# Substitutions in a minibinder against a Sphingomonadales peptidase

Target, a peptidase sequence from Sphingomonadales: MTIAIDWPLDANRIRRGMLNHTFGMVRRNSDGSRRPHQGWDFEAKPGTPCYAVADGQVVAVRNAGAYGLQVVIRFLFDFDDDGDADPLFAFYAHLSRADVKTGDHVERGQKIGETGNSGNARGMRGADQHLHFELRTVPIAGRGLGNRYSPMAIFRHCPLDAPAERLAA

Starting binder, 86 residues: MLKVKIEKKSEKLLKIELSEDKIKAYISLEFQNEEILEAFKSELIYYLKEQDKEKLTMKKVFKFMFNRNFPEFGGFIKFDIKFEKQ

Structure prediction before any mutation:
Amino acid sequence: MTIAIDWPLDANRIRRGMLNHTFGMVRRNSDGSRRPHQGWDFEAKPGTPCYAVADGQVVAVRNAGAYGLQVVIRFLFDFDDDGDADPLFAFYAHLSRADVKTGDHVERGQKIGETGNSGNARGMRGADQHLHFELRTVPIAGRGLGNRYSPMAIFRHCPLDAPAERLAA
Amino acid sequence: MLKVKIEKKSEKLLKIELSEDKIKAYISLEFQNEEILEAFKSELIYYLKEQDKEKLTMKKVFKFMFNRNFPEFGGFIKFDIKFEKQ
């Protein structure tokens, strides 16, 4: 089954338009060694509405640790359009509020909460304020890049300059 | 059995064709620069050489392309795909 995908915000741009806020070994420690970034950071001032990227079911709403307030939505995705879809998990972090609870069914484009600065985003200002979004293969993925795909797999475009606008608005 | 064609079209554009019996996928990858394109291309070729060709599928190749631990993979910035069925 093919699942239609839409963007999580009304206007979606990678934080500062910089590739080090995308998925991969794209960041650096102070000693110059590479460090993983586990998803895409979309620039967003706190209070920006965020939306379900696909029809799915909320499998977690948590407020803990570096990610702060987080929502996890399970959905089906057909990588090669062969009718055999895989479960994936859309992970939203640093939220200020969640408008859904575990067990809720959601439709693509349904508002699920608002961005914020919870967790390790506390104190970020201006262009550093963001939604942290991950595409996971399990609901709780752990450290590093494991159990994840790049959000490129579903969005197919990395919006570095002009924002990508949500269609279901 | 999956057939794979890989063609560098420019310093920043890599095209990949994947063919299984009934389906072809035409993939265009746009990269930030040539160094990242060459690293991705080399990694993809190495991955393909390591696979059991009788078990390799289009889905496995897609999953490889989006699940990377290689330092420069954050560099391809556009993924276009078109399927051609039967």

The site on the target combines an acidic stretch (D80, D81, D82, D84, D86), nonpolar and aromatic side chains (F79, Y149, M152, A153), a loop running through R156 and C158, and a flank including L19, M25 and R34. The binder faces it mainly with helix 2, the following loop and strand 4.

All structures and binding effects here are computed, and none has been tested by experiment. Each design modifies the reference, the best binder so far, and is compared with it. Substitutions are always in the binder.

## Design 1

Problem: Is N67->A predicted to be tolerated without loss of affinity?

Solution: Yes, with predicted affinity about unchanged. In helix 2, alanine rests against target Y149 just as asparagine does, so the amide seems dispensable. The reference stays.

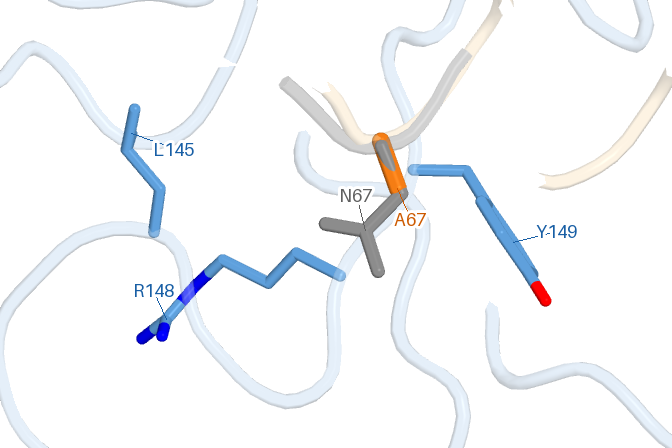
N67->A beside target L145, R148 and Y149, with the old side chain gray, the new one orange and target residues blue. Dashes in these pictures mark polar contacts in a single prediction; the text goes by what most predictions agree on, which may be fewer bonds.

## Design 2

Problem: Up, down or flat: how does K63->F/F70->L/F76->A affect predicted binding?

Solution: Down. On helix 2, phenylalanine keeps K63's packing against target F79 and Y149 but cannot form its salt bridge to D86. In the loop, alanine hardly reaches target M152, which F76 covers, while position 70 grazes target M25 either way. The lost charge pair and the lost packing could both matter, and the variant is dropped.

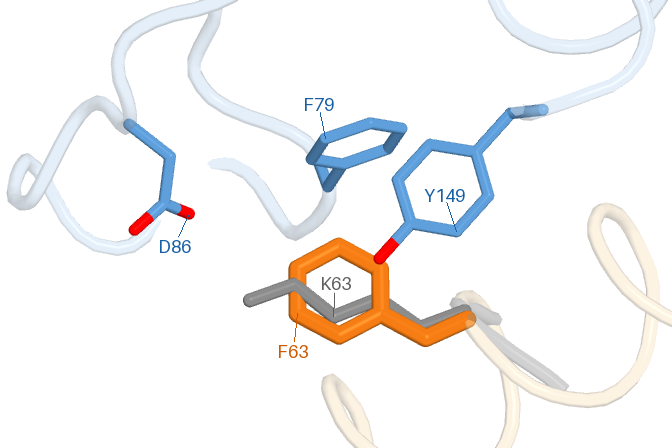
K63->F with target F79, D86 and Y149.

## Design 3

Problem: Does F70->G render the binder less effective at binding in the model?

Solution: No, it is predicted to be about equally effective. This loop phenylalanine only brushes target M25, and glycine makes no lasting contact. The ring apparently contributes little, and the reference is unchanged.

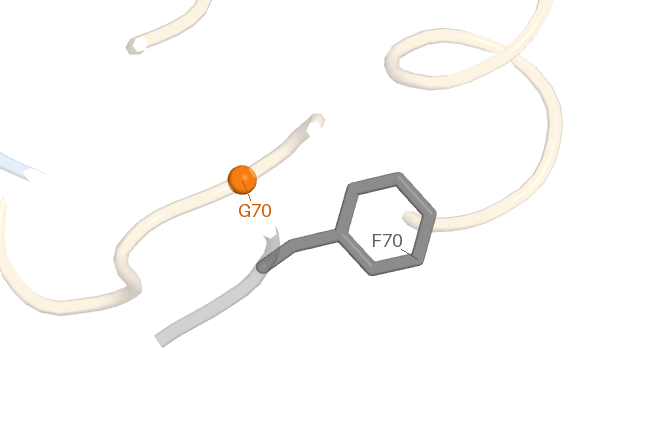
F70->G, with the old binder laid onto the new pose and no target residue near enough to draw.

## Design 4

Problem: Is predicted binding diminished in the F62->V/F66->W/I77->M variant?

Solution: Yes, greatly, and the model cannot place the binder reliably. In the reference, F62 on helix 2 lies against target F79 and D80. F66 covers target Y149, M152 and A153 and makes a backbone hydrogen bond to S150, while I77 on strand 4 makes one to target C158. Shrinking one helix side chain and enlarging another may spoil the fit, but no single substitution can be blamed. None is kept.

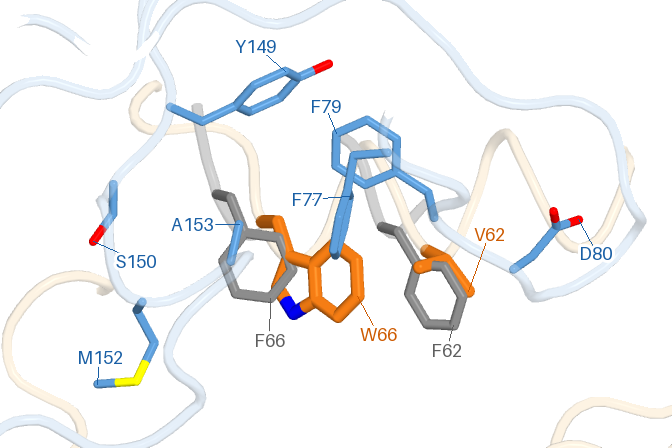
F66->W and F62->V near target F79, D80, Y149, M152 and A153.

## Design 5

Problem: Does S19->N/N67->A/F73->G lose or gain predicted affinity relative to the reference?

Solution: It gains predicted affinity and becomes the reference. Position 19, on strand 2, has no stable target contact before or after, and A67 again sits against target Y149. Loop residue F73 makes no lasting contact, whereas glycine lightly touches target L19 and V26. Glycine may let the loop settle closer, but these faint contacts explain little, and the credit belongs to the set.

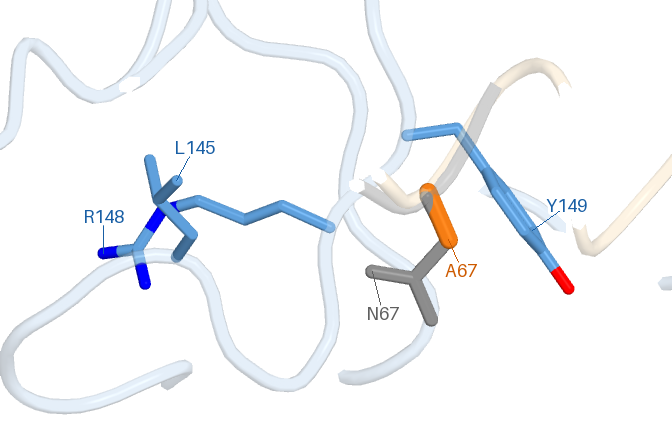
N67->A beside target L145, R148 and Y149.

## Design 6

Problem: Is the M58->E variant predicted to hold the target more tightly?

Solution: Seemingly not; its predicted grip loosens sharply, and no dependable pose emerges. M58, on helix 2, packs against target D80. Glutamate would bring a negative charge to that acidic stretch, where binder E20 already lies close, so repulsion is a likely cause. Methionine stays.

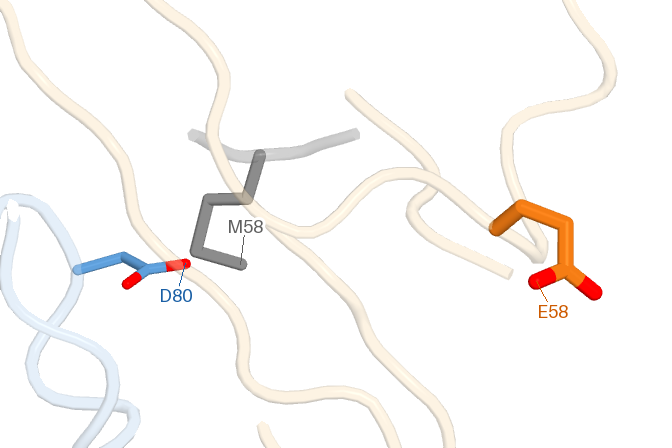
M58->E beside target D80, with the variant laid onto the earlier design's pose.

## Design 7

Problem: Does the model tolerate G74->R without loss of affinity?

Solution: No, predicted affinity is lost. The loop glycine skims target T22, F23 and V26, while arginine finds no steady partner. A long side chain may not fit, or the loop may need glycine's backbone freedom. G74 is retained.

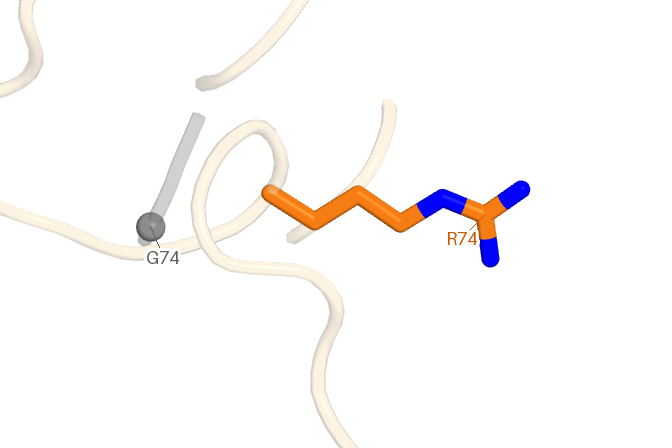
G74->R, with the old binder laid onto the new pose and no target residue close enough to show.

## Design 8

Problem: Up, down or flat: what does F70->G do to predicted binding in the current reference?

Solution: Up. Here F70 has no stable target contact, while glycine forms a backbone-to-backbone hydrogen bond with target M25. Elsewhere, binder F79 loses its packing on target M152. The same substitution is neutral in design 3, so its value seems to depend on the substitutions from design 5, perhaps through added loop flexibility from nearby G73. This is the new reference.

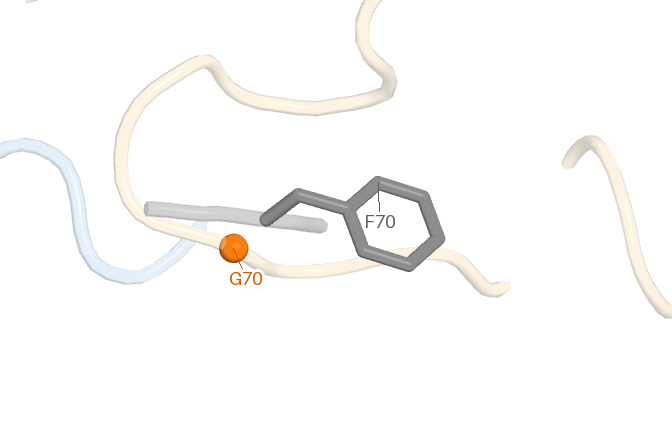
F70->G, with no target residue within drawing distance.

## Design 9

Problem: Does F79->I make the binder less effective at binding, according to the model?

Solution: No, it is predicted to be more effective. On strand 4, isoleucine preserves phenylalanine's packing and backbone hydrogen bond with target R156, and it restores contact with M152. Its branched shape suits a strand and probably fits better between those target residues. The reference now carries I79.

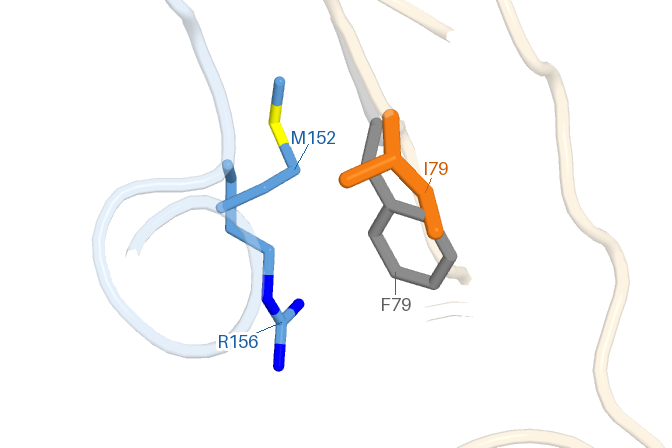
F79->I with target M152 and R156.

## Design 10

Problem: Does I23->L/G73->R/I77->V/F83->I diminish predicted binding?

Solution: Yes, by a large margin. On strand 3, position 23 trades faint contacts with target D80 and D81 for packing on D82. Arginine loses G73's light touch on target V26. On strand 4, V77 keeps the backbone bond to target C158 and adds packing on L160, while I83 contacts target D80 but loses F83's contact with D81. Binder K59 gains a salt bridge to target D78.

The new contacts evidently do not compensate. Losing the loop glycine or the aromatic ring may be costly, though neither is tested alone. The variant is discarded.

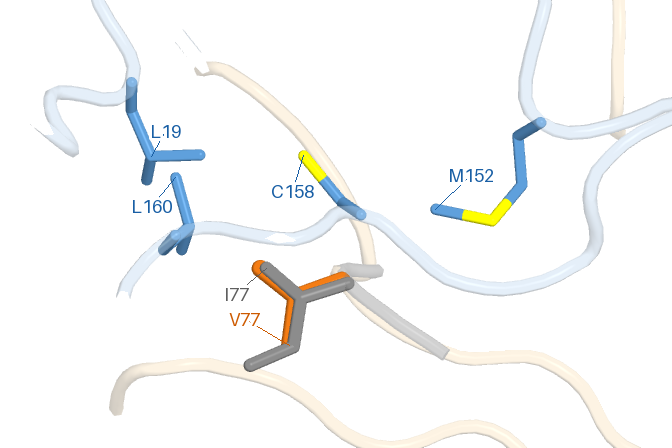
I77->V among target L19, M152, C158 and L160.

## Design 11

Problem: Does F76->M lose or gain affinity in the prediction?

Solution: Neither; predicted affinity is about the same. Methionine takes over this loop residue's packing on target M152, and binder I77 picks up contact with target L160. A sizeable nonpolar side chain seems sufficient, aromatic or not. The reference keeps F76.

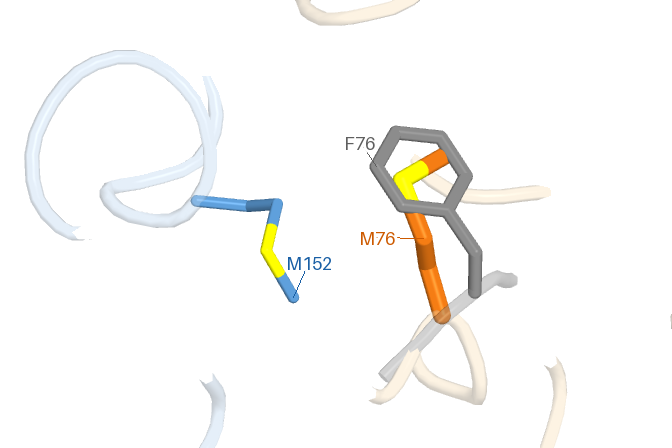
F76->M next to target M152.

## Design 12

Problem: Does the A67->S/E72->S/I77->K variant hold on more tightly in the model?

Solution: Seemingly not; its predicted grip loosens. S67 still meets target Y149. In the loop, serine gives up E72's salt bridges to target R28 and R34 and its packing on R34, and merely brushes S150. K77 maintains the backbone bond to target C158 but brings a charge near nonpolar side chains. Either of the last two changes could contribute, and the reference stands.

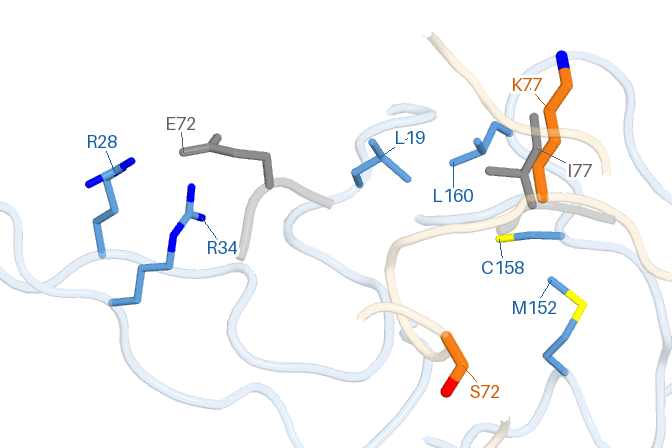
I77->K and E72->S with target R28, R34, M152, C158 and L160.

## Design 13

Problem: Is I27->L/Q32->V/P71->N/E72->Q tolerated without a predicted loss of affinity?

Solution: Yes, and predicted affinity even improves, making this the reference. Position 27, on strand 3, still has no stable target contact. Loop residue V32 packs on target L19 as glutamine does, now as a nonpolar partner. Position 71 shifts its faint contacts from target M25, V26 and R34 to G24, M25 and L145. Q72 loses the salt bridges to target R28 and R34 and only grazes R34, while binder I77 gains packing on target C158 and L160.

Removing proline may let the loop and strand settle better, though no substitution is isolated. The E72 salt bridges are dispensable in this setting, which cautions against blaming them alone for design 12.

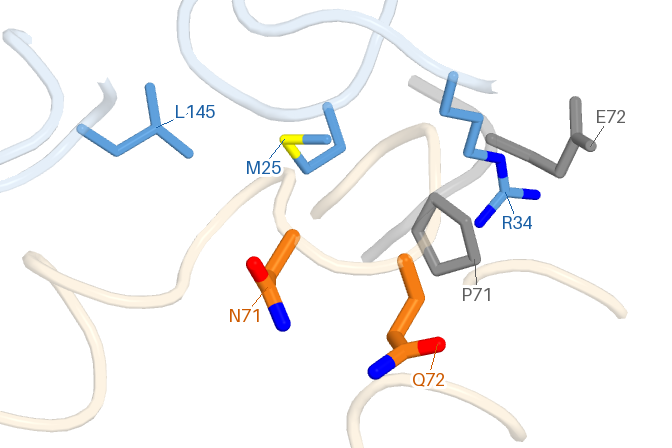
P71->N and E72->Q near target M25, R34 and L145, with the old binder laid onto the new pose.

## Design 14

Problem: Up, down or flat: where does F66->M/N69->L/N71->L/I79->M take predicted binding?

Solution: Far down. M66 holds on to target Y149, A153 and the S150 backbone but loses F66's packing on target F79 and M152. Loop residue L69 packs on target S150 and M152, which asparagine only skims, while L71 retains just a faint touch on target M25. M79 keeps contact with target M152 and the backbone bond to R156 but no longer packs on R156. Binder I77 also loses its packing on target C158 and L160.

Flexible methionines may fill this surface less well than a ring and a branched chain. The set is rejected.

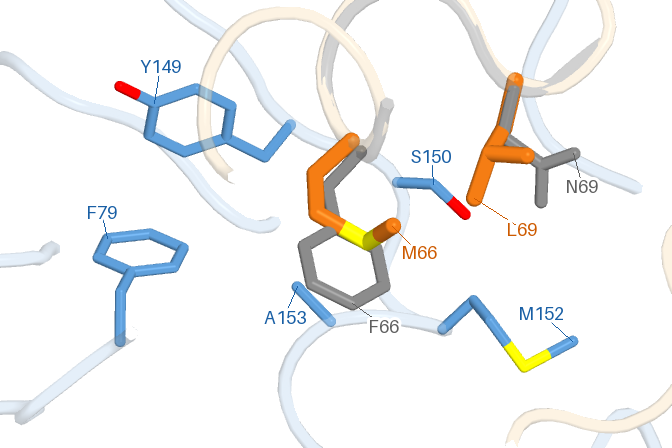
F66->M and N69->L with target F79, Y149, S150, M152 and A153.

## Design 15

Problem: Does K63->V/F66->R/N69->I/G73->Y leave the binder less effective at binding in the model?

Solution: Yes, it is predicted to be far less effective, with no reliable placement on the target. Valine cannot make K63's salt bridge to target D86, and arginine puts a charge where F66 meets a largely nonpolar patch. Isoleucine replaces N69, which lightly touches target F23, G24, S150 and M152, and tyrosine adds bulk where G73 skims target M25, V26 and R34. Any of these could contribute, and the reference remains.

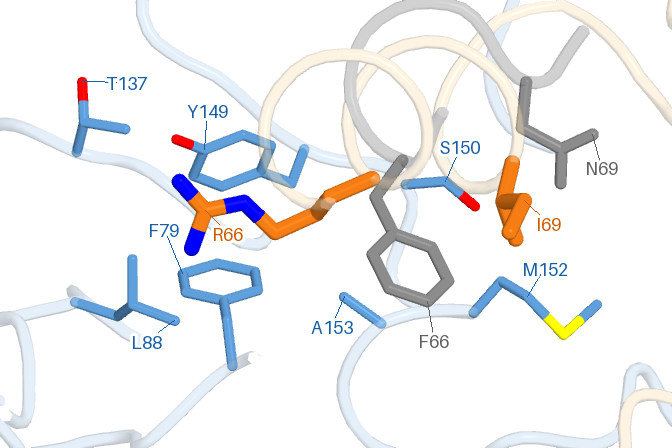
F66->R and N69->I near target F79, Y149, S150, M152 and A153, with the variant laid onto the earlier design's pose.

## The best design

Design 13 is the best overall, with a confidently modelled interface and predicted binding far better than the start. It carries S19->N/I27->L/Q32->V/N67->A/F70->G/P71->N/E72->Q/F73->G/F79->I.

Final binder: MLKVKIEKKSEKLLKIELNEDKIKAYLSLEFVNEEILEAFKSELIYYLKEQDKEKLTMKKVFKFMFARNGNQGGGFIKIDIKFEKQ

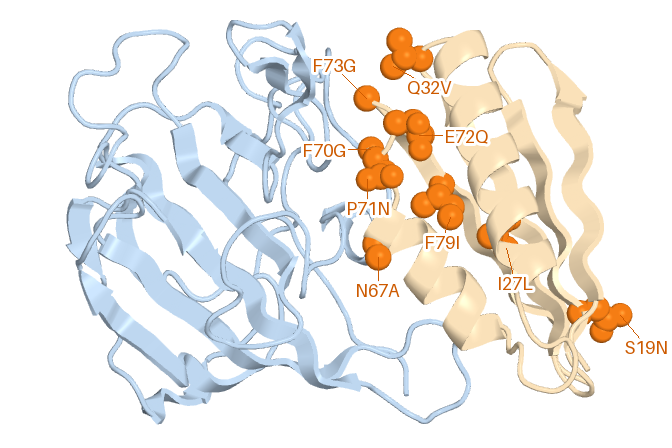
The final complex, with the target pale blue, the binder pale orange and side chains that differ from the start as orange spheres.

## What this target wants

At the target's acidic stretch, the predictions favor positive or neutral partners. Binder K59, K63 and K85 form salt bridges there, while M58, F62 and F83 supply packing. They argue strongly against a negative charge at 58.

Over target F79, Y149, M152 and A153, they favor phenylalanine at binder position 66. Every variant replacing it fares far worse, although each includes other substitutions. Alanine suffices at 67, and either phenylalanine or methionine serves at 76.

Along strand 4, the favored arrangement pairs backbone hydrogen bonds to target R156 and C158 with branched nonpolar side chains. The evidence for isoleucine is direct at 79 and only suggestive at 77.

In the binder's loop, the predictions favor glycine at 74 and, once design 5's substitutions are present, at 70. Glycine at 73 is supported only in combination. Arginine at 74 is best avoided, and probably bulk at 73 too, since this loop seems to benefit from bringing its backbone close to the target.